User: An arginine sits on a strand of this target, between an isoleucine and a leucine, with its backbone free to pair. What does a small binder do with a site like that? The target is the N-terminal methionine N(alpha)-acetyltransferase NatE from Strongylidae, possibly one domain of it.
Target: MLARSLKKHVKQNGEKQFVEKGGQYWFMSLCNIDTSNIRSVKNLHAGVFPVQYSEAYFQKVQNNDLCAALVVDGECLGVVCCKFEIVGCSKFLYIMSLAVHPLYRCRGIGSRLLDFAINKAESHSVSTIRLHVQVGGIHSSVS
Starting minibinder, 84 residues: ERISIEEFLIYEAEEFLAFYLESDPRYEIKKVTSTLKKVGGKESFLVEFYLRRRGGGEEERPLKIVMSVPVEALLEEERRRRRQ

Backbone model:
């Protein structure tokens, strides 16, 4: 019953609505970064990026509508943090960080995180997203 | 032999974006361009990706993703790879 029902949900939602962790399937739902998950978010940053992000950065991304994390069973599997910038007369969405847990790559998590940023840009009528690429890796980091 | 710094950049940027969009059928990369620009007195490559949502039945403006990579970071990475 349960296994059959889970397989049906995966098919109905199309491919990448669930992630497997600990022998279970979890619905991928992005959440705000807040005091309940900030430690797991910091752990992901420390594990993925070669530079340390400041405490001031982590204060800015908490309770922020332009930031989201995928937290499953208390562990952050992915994160995206954005801000709007205005240069001259042009408005851009800047991705300050974008990361996926190394053990959970190629599961559609990155696509969901980038889709979050794209949707934020579109909802604010912004057609340009900017980020800095960390050479030698597949991560976005604050410059 | 040696690959050019620009060829290396384009390869890295394409892999980066493809990693994040690999399994998402909703988006299509239409065009990729690169330019060299000074930002704050330092040279950076700007790689521009033009995306379109697949199956858009209406006129949709393409979304542009701009990736900025400092030239010095590329040179450091090239030196690191040569040591290995």
């Amino acid at each position: 019953m349960l296994a059959r029902s889970l397989k049906k949900h995966v098919k109905q939602n199309g491919e990448k609505q669930f992630v497997e962790k600990g022998g279970q399937y979890w619905f991928m739902s992005l959440c705000n970064i807040d005091t309940s998950n900030i430690r797991s978010v910091k752990n992901l940053h420390a594990g993925v990026f070669p530079v340390q992000y400041s405490e001031a950065y982590f204060q800015k991304v908490q309770n922020n509508d332009l930031c989201a994390a995928l937290v499953v069973d208390g562990e952050c599997l992915g994160v995206v943090c954005c801000k709007f910038e205005i240069v001259g007369c042009s408005k851009f969405l800047y991705i300050m960080s974008l990361a996926v847990h190394p053990l959970y790559r190629c599961r559609g998590i990155g696509s969901r995180l980038l889709d979050f940023a794209i949707n934020k840009a579109e909802s604010h009528s912004v057609s340009t997203i900017r980020l800095h690429v960390q050479v030698g890796g597949i991560h976005s980091s604050v410059s | 032999e040696r690959i050019s710094i620009e060829e290396f950049l384009i390869y890295e940027a394409e892999e980066f974006l493809a990693f994040y969009l690999e399994s998402d059928p909703r988006y299509e990369i239409k065009k990729v361009t690169s330019t060299l620009k000074k930002v704050g007195g330092k040279e950076s490559f700007l790689v521009e990706f033009y995306l379109r949502r697949r199956g858009g039945g209406e006129e949709e403006r393409p979304l542009k993703i701009v990736m900025s990579v400092p030239v010095e970071a590329l040179l450091e990475e090239e030196r690191r790879r040569r040591r290995q």

Model: The arginine is the target's R130, and the binder answers it with a strand of its own. Binder residues K64, V66 and S68 pair backbone to backbone with the target strand from S127 to V133, and V66 also rests on R130. Beside that strand, helix 1 of the binder sets F16, F19, Y20 and L21 against the target, while R26, Y27, R53 and L63 gather around the target helix that carries D115, I118 and E122. All of this is computed, not measured: a model predicts each interface and scores it, and every change in binding below comes from those scores.

User: Start with Y20R on that design. What does Y20 do beforehand?

Model: Y20, on helix 1, lies against the target's L98 and G110. Its side chain hydrogen-bonds to the backbone of L98 and I138, and its backbone pairs with S111. By the model, the variant is about as likely to bind as its parent, so the starting design remains the best design so far. R20 keeps a backbone hydrogen bond to S111 and leans on S111 and L114, but the whole pose shifts, and F19 and L21 lose contacts. Arginine's long chain probably finds enough new surface to make up for the lost aromatic ring.

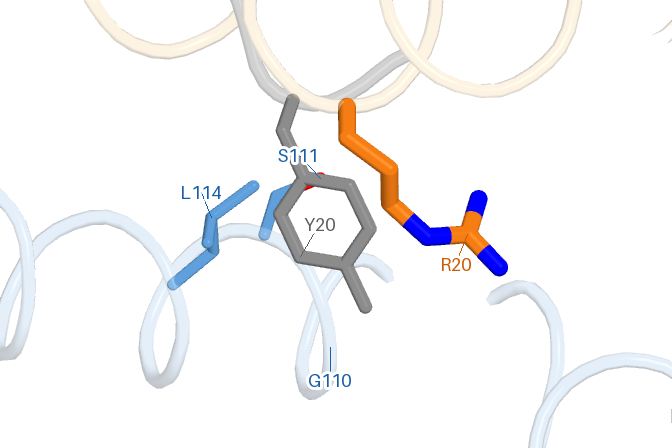
The Y20R substitution, with the old tyrosine in gray, the new arginine in orange and the target's G110, S111 and L114 in blue. Dashes in these pictures mark polar contacts in a single prediction; some don't hold up in repeat predictions, and the text doesn't count them.

User: Next, S23W, again on the starting design. That is a tiny polar residue replaced by the largest aromatic one.

Model: S23 sits in the loop after helix 1 and touches the target's K16. The variant ranks level with the best design so far, which stays as it is. W23 ends up near C106 and G108 with only marginal contact, while F19 and Y20 both lose their hold on I138. The likely reading is that a large ring gains little where it has so little to rest against.

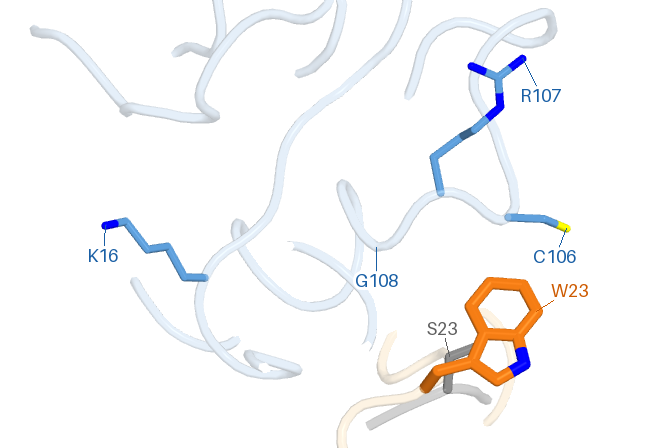
The S23W substitution near the target's K16, C106, R107 and G108.

User: Now a pair on the same parent: Y27K/L51M. What are the two old residues doing?

Model: Y27, on strand 1, hydrogen-bonds to the target's D115 and packs against I118. L51, on strand 2, only grazes I118. The model sees no real difference in the likelihood of binding, and the pair is not carried forward. K27 forms a salt bridge with D115 and still covers I118, whereas M51 has no steady contact. The pose moves, with F19 and V69 picking up contacts as F19, Y20 and L21 drop others. Trading a hydrogen bond for a charge pair at D115 may be close to an even exchange.

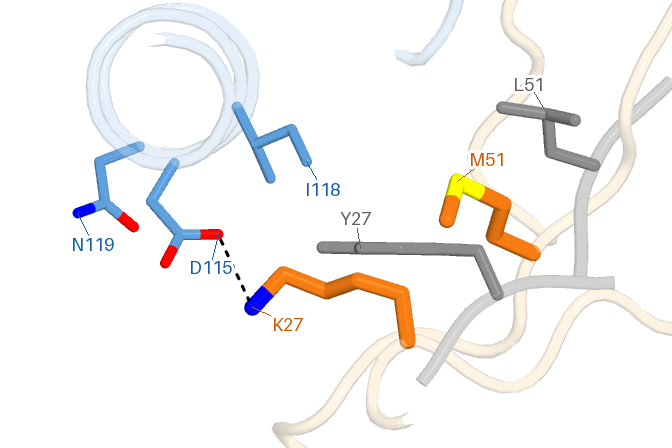
The Y27K/L51M variant around the target's D115, I118 and N119.

User: What about F16N/L63E, which puts polar side chains at two greasy positions?

Model: F16, on helix 1, packs on the target's L131, V133 and I138. L63, on strand 3, covers I118, S127 and I129. This variant ranks far lower, and the model no longer settles on a way for the two proteins to dock, so there are no new contacts to describe. Polar or charged groups probably sit poorly against so many nonpolar neighbors, though the pair cannot say which substitution does more harm. The starting design is still the best design so far.

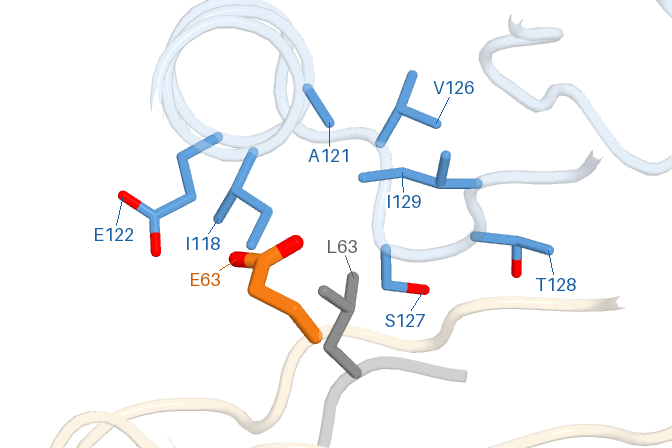
The L63E substitution beside the target's I118, A121, E122, V126, S127, T128 and I129.

User: I65E is a single substitution on that strand. Does I65 touch much?

Model: Very little: it makes marginal contact with the target's I129 and L131. Even so, the variant is far less likely to bind, by the model, and again the predicted docking is lost. It is set aside. With so little contact at stake, the damage may lie partly within the binder, where a charge replaces a nonpolar side chain.

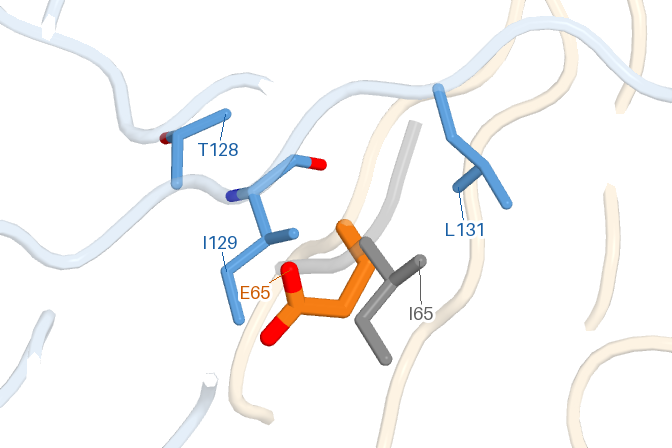
The I65E substitution, laid onto the earlier design's pose, with the target's T128, I129 and L131.

User: One position along is V66, the residue facing R130. What happens with V66L?

Model: V66 pairs through its backbone with I129 and L131 while its side chain rests on R130. With leucine there, the ranking is essentially unchanged, and the starting design holds its place. L66 repeats every one of those contacts, and Y20 adds one with L114. Leucine is also nonpolar and only slightly larger, which fits the flat result.

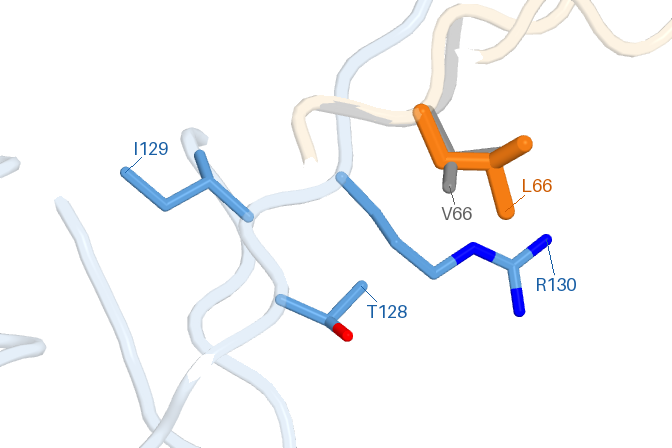
The V66L substitution with the target's T128, I129 and R130.

User: Then R53A/V69S, still on the starting design. Doesn't the first give up a charge pair?

Model: It does: R53, on strand 2, forms a salt bridge with the target's E122. V69, on strand 3, comes only marginally near V133 and V135. The variant ranks higher, so R53A/V69S becomes the best design so far. A53 has no steady contact and S69 sits much as V69 did, while F16 gains L98, Y20 gains L114 and S68 lets go of H132. These contacts don't explain the gain or divide it between the two substitutions; they suggest only that the salt bridge is dispensable.

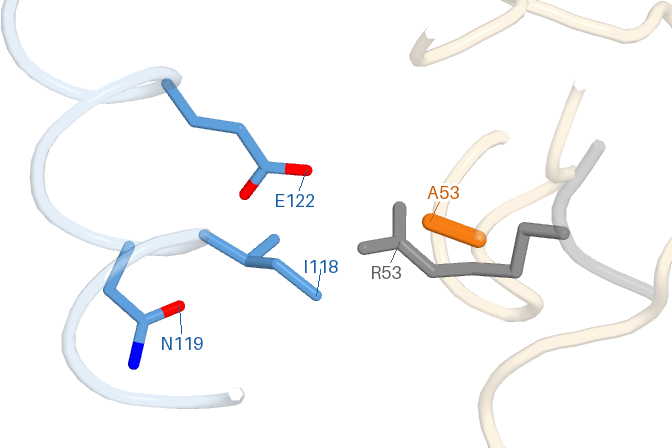
The R53A substitution near the target's I118, N119 and E122.

User: On that new parent, take Y27W/V66T.

Model: Y27 still hydrogen-bonds to D115 and packs on I118, and V66 still pairs with I129 and L131 and rests on R130. The pair is less likely to bind, by the model, and is dropped. W27 keeps I118 but loses the hydrogen bond, T66 keeps all the contacts of V66, and E12 no longer hydrogen-bonds to the backbone of G136. Threonine's added polarity against R130 could matter, but two substitutions changed together, so the cause stays open.

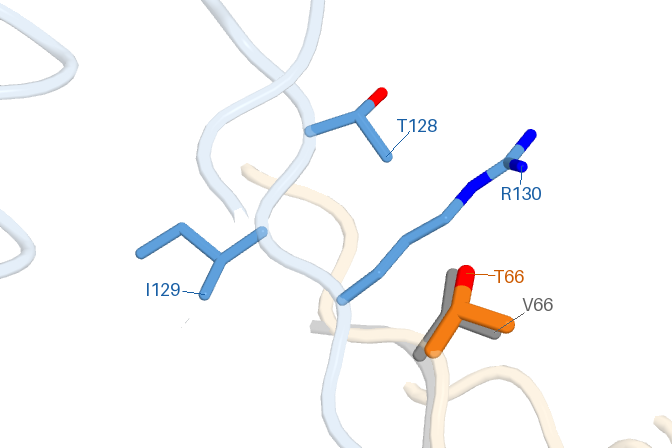
The V66T substitution with the target's T128, I129 and R130.

User: Now F8Y/E22K on helix 1, from the same parent.

Model: F8 packs on the target's V135, and E22 has no steady contact. The variant ranks lower, leaving R53A/V69S in front. Y8 still packs on V135, K22 comes marginally close to C106, Y20 gains a backbone hydrogen bond to S111, and E12 loses its bond to G136. One possible reason is charge: the new lysine approaches a stretch where C106 lies between two arginines, R105 and R107. The contacts alone don't settle it.

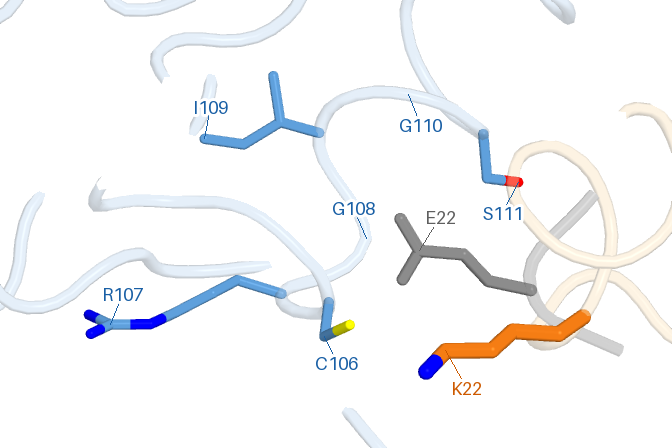
The E22K substitution near the target's C106, R107, G108, I109, G110 and S111.

User: And D24T/L63W? One is in the loop, the other on strand 3.

Model: D24 barely reaches S111, while L63 covers I118, S127 and I129. This variant is less likely to bind, by the model, and isn't kept. T24 has no steady contact. W63 keeps S127 but swaps I118 and I129 for A121, E122 and V126. Tryptophan is probably too bulky for the spot leucine fills, although D24T may share the blame.

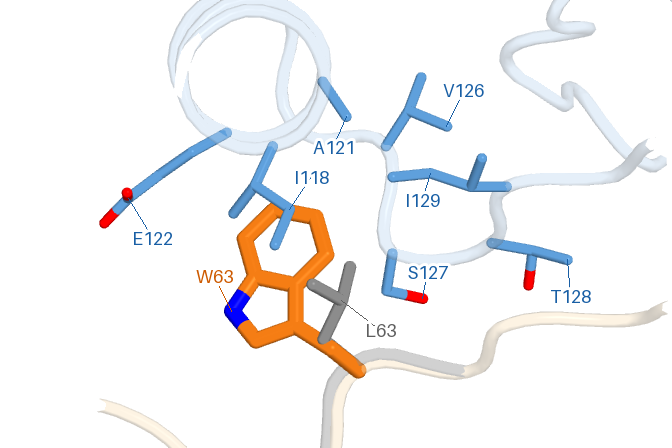
The L63W substitution with the target's I118, A121, E122, V126, S127, T128 and I129.

User: Try Y27W alone, then, on the R53A/V69S design.

Model: The tyrosine's contacts are those described before: a hydrogen bond to D115 and packing on I118. Alone, the substitution leaves the ranking about where it was, and the parent stays. W27 packs on I118 without the hydrogen bond, so a larger aromatic surface may offset the lost polar contact. The result also shifts suspicion for the Y27W/V66T drop toward V66T, or toward the combination.

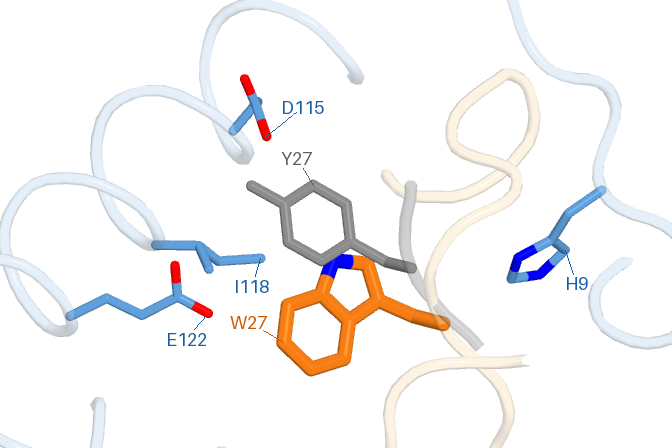
The Y27W substitution near the target's H9, D115, I118 and E122.

User: E14I/R26E reverses a charge. What is at stake?

Model: R26, in the loop before strand 1, forms a salt bridge with the target's D115. E14, on helix 1, is only marginally near R4 and L6. The variant ranks far lower, with no dependable docking predicted, and R53A/V69S remains the best design so far. Glutamate would put a negative charge where arginine met an acid, which probably hurts, but E14I changed at the same time.

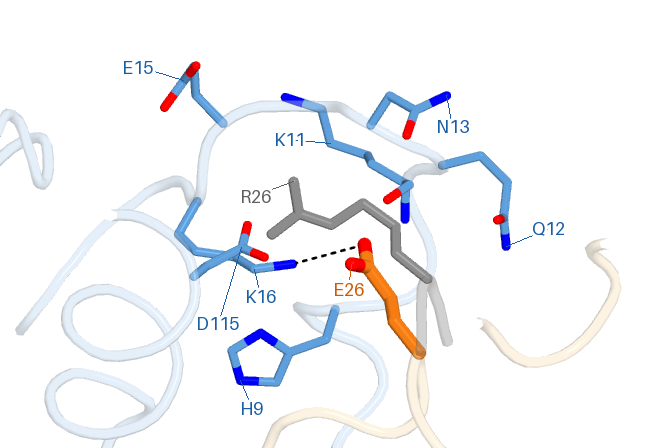
The R26E substitution with the target's H9, K11, Q12, N13, E15, K16 and D115.

User: What does V66I/M67A do to the central strand?

Model: V66 has its backbone pairing and its place on R130, while M67 packs on the target's L131 and V133. The model rates this pair far less likely to bind and finds no reliable interface, so it goes no further. V66L was tolerated, which makes the loss of methionine's bulk the likelier problem. That remains an inference, since neither substitution is tested alone.

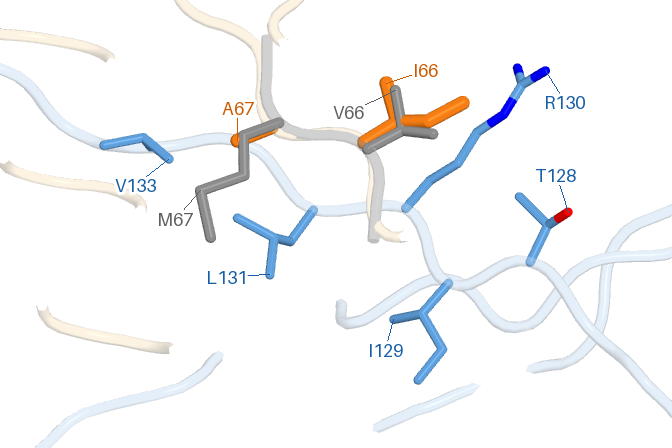
The V66I/M67A variant beside the target's T128, I129, R130, L131 and V133.

User: F16E tests the helix phenylalanine by itself.

Model: In this parent, F16 touches L98, L131, I138, H139 and S140. The variant ranks far lower, the predicted docking falls apart, and the parent is retained. A negative charge probably has no suitable partner among mostly nonpolar neighbors. Here the loss belongs to position 16 alone.

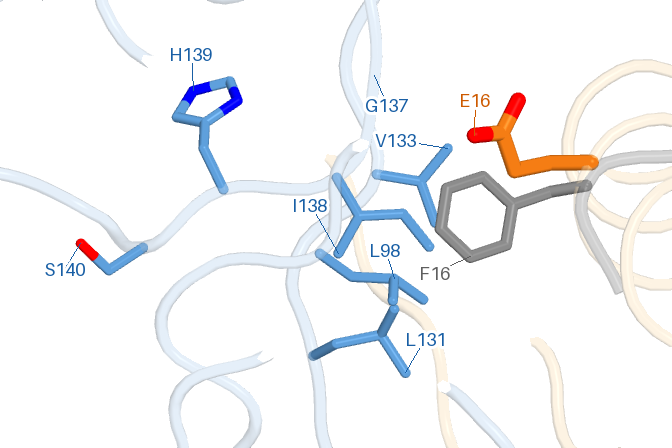
The F16E substitution with the target's L98, L131, V133, G137, I138, H139 and S140.

User: Next is D24S/S68I, also on R53A/V69S.

Model: D24 barely reaches S111. S68 pairs through its backbone with L131 and V133, and its side chain adds no packing. The variant is more likely to bind, by the model, and becomes the best design so far. I68 keeps the pairing and now packs on R130 and H132, P70 joins it on H132, and S24 sits marginally near S111 and D115. Isoleucine's larger nonpolar surface plausibly helps, though D24S could contribute too.

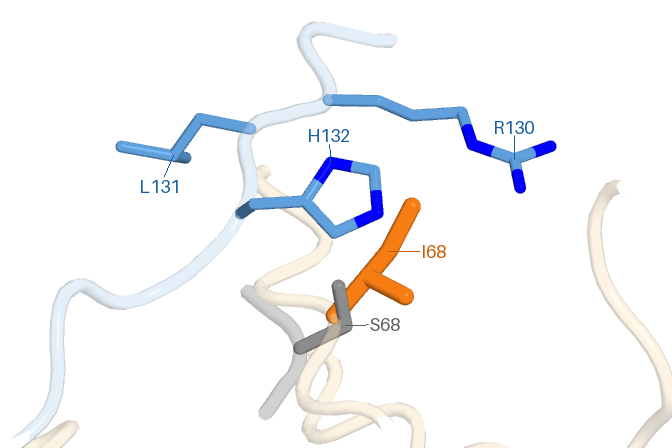
The S68I substitution over the target's R130, L131 and H132.

User: Does Y27W behave the same way on this newer parent?

Model: The starting point differs: Y27 now packs on I118 with no hydrogen bond to D115. This time the variant ranks higher, and it becomes the best design so far. W27 still packs on I118, and F16 loses its contact with L98. Perhaps tryptophan's larger ring pays off here because there is no hydrogen bond left to give up, but the contact changes are too small to prove it.

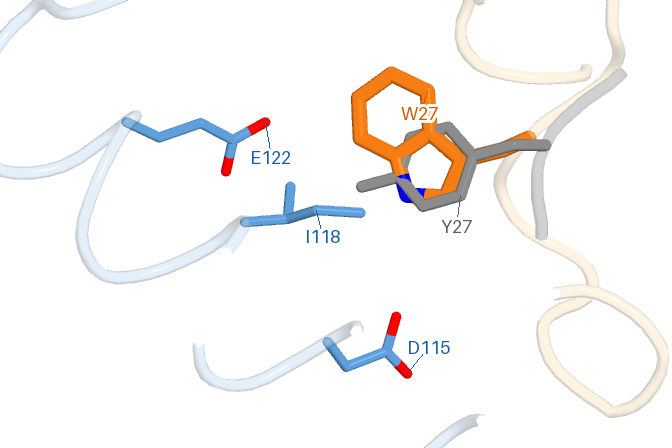
The Y27W substitution near the target's D115, I118 and E122.

User: And L63V on top of that, a modest trim?

Model: L63 covers I118, S127 and I129. With valine the variant ranks lower, so the parent stands. V63 keeps only I118, and the shorter side chain probably can't reach the rest.

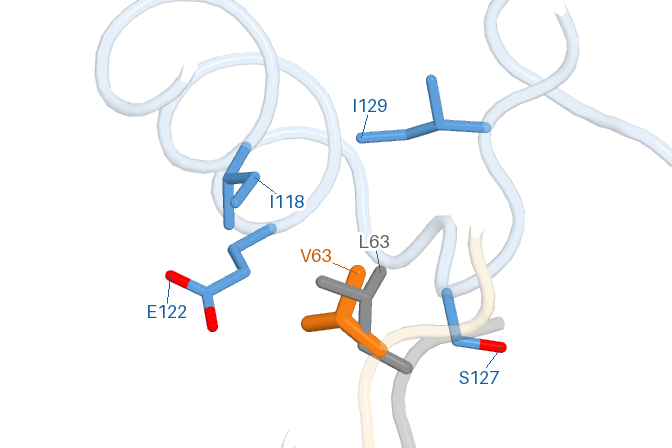
The L63V substitution with the target's I118, E122, S127 and I129.

User: Which design comes out on top?

Model: The one carrying R53A, V69S, D24S, S68I and Y27W.
Final design: ERISIEEFLIYEAEEFLAFYLESSPRWEIKKVTSTLKKVGGKESFLVEFYLRARGGGEEERPLKIVMISPVEALLEEERRRRRQ
It ranks far higher than the starting design, with a confidently predicted interface. W27 and L63 cover I118, I68 and P70 meet H132, and R26 pairs with E122 and hydrogen-bonds to N119.

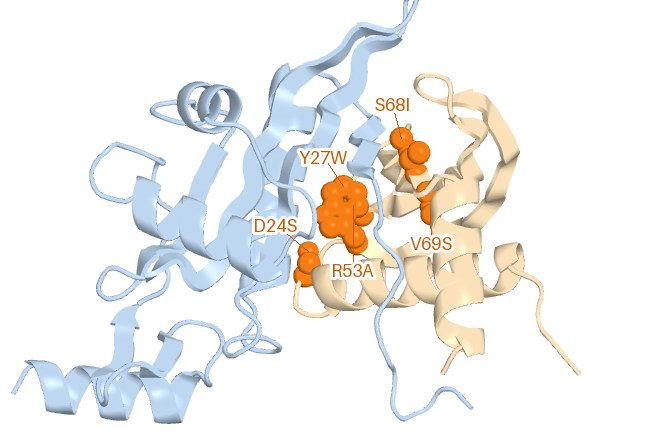
The whole final complex, with the target in pale blue, the binder in pale orange, and the side chains that differ from the start as orange spheres.

User: So what does this target want from a binder?

Model: The predictions favor a strand laid along S127 to V133, with nonpolar side chains on it. Position 63 wants leucine: valine loses contacts and ranks lower, and tryptophan and glutamate do worse in pairs. Position 66 accepts valine or leucine, while threonine is doubtful. Methionine at 67 looks worth keeping, and isoleucine at 68 looks helpful, though both rest on paired substitutions. I65 should stay nonpolar despite its slight contact.

On the helix side, F16 is the clearest anchor; glutamate there is enough to lose the predicted docking. Position 20 is more forgiving, since arginine matches tyrosine. Near D115, I118 and E122, position 27 tolerates several side chains, and tryptophan helps only in the later background. A positive charge at 26 suits the acids nearby, whereas the R53 salt bridge seems unnecessary.

The things to avoid are acidic groups against the nonpolar surface, a side chain too large or too small at 63, and the assumption that every extra charge pair or bulky ring improves predicted binding.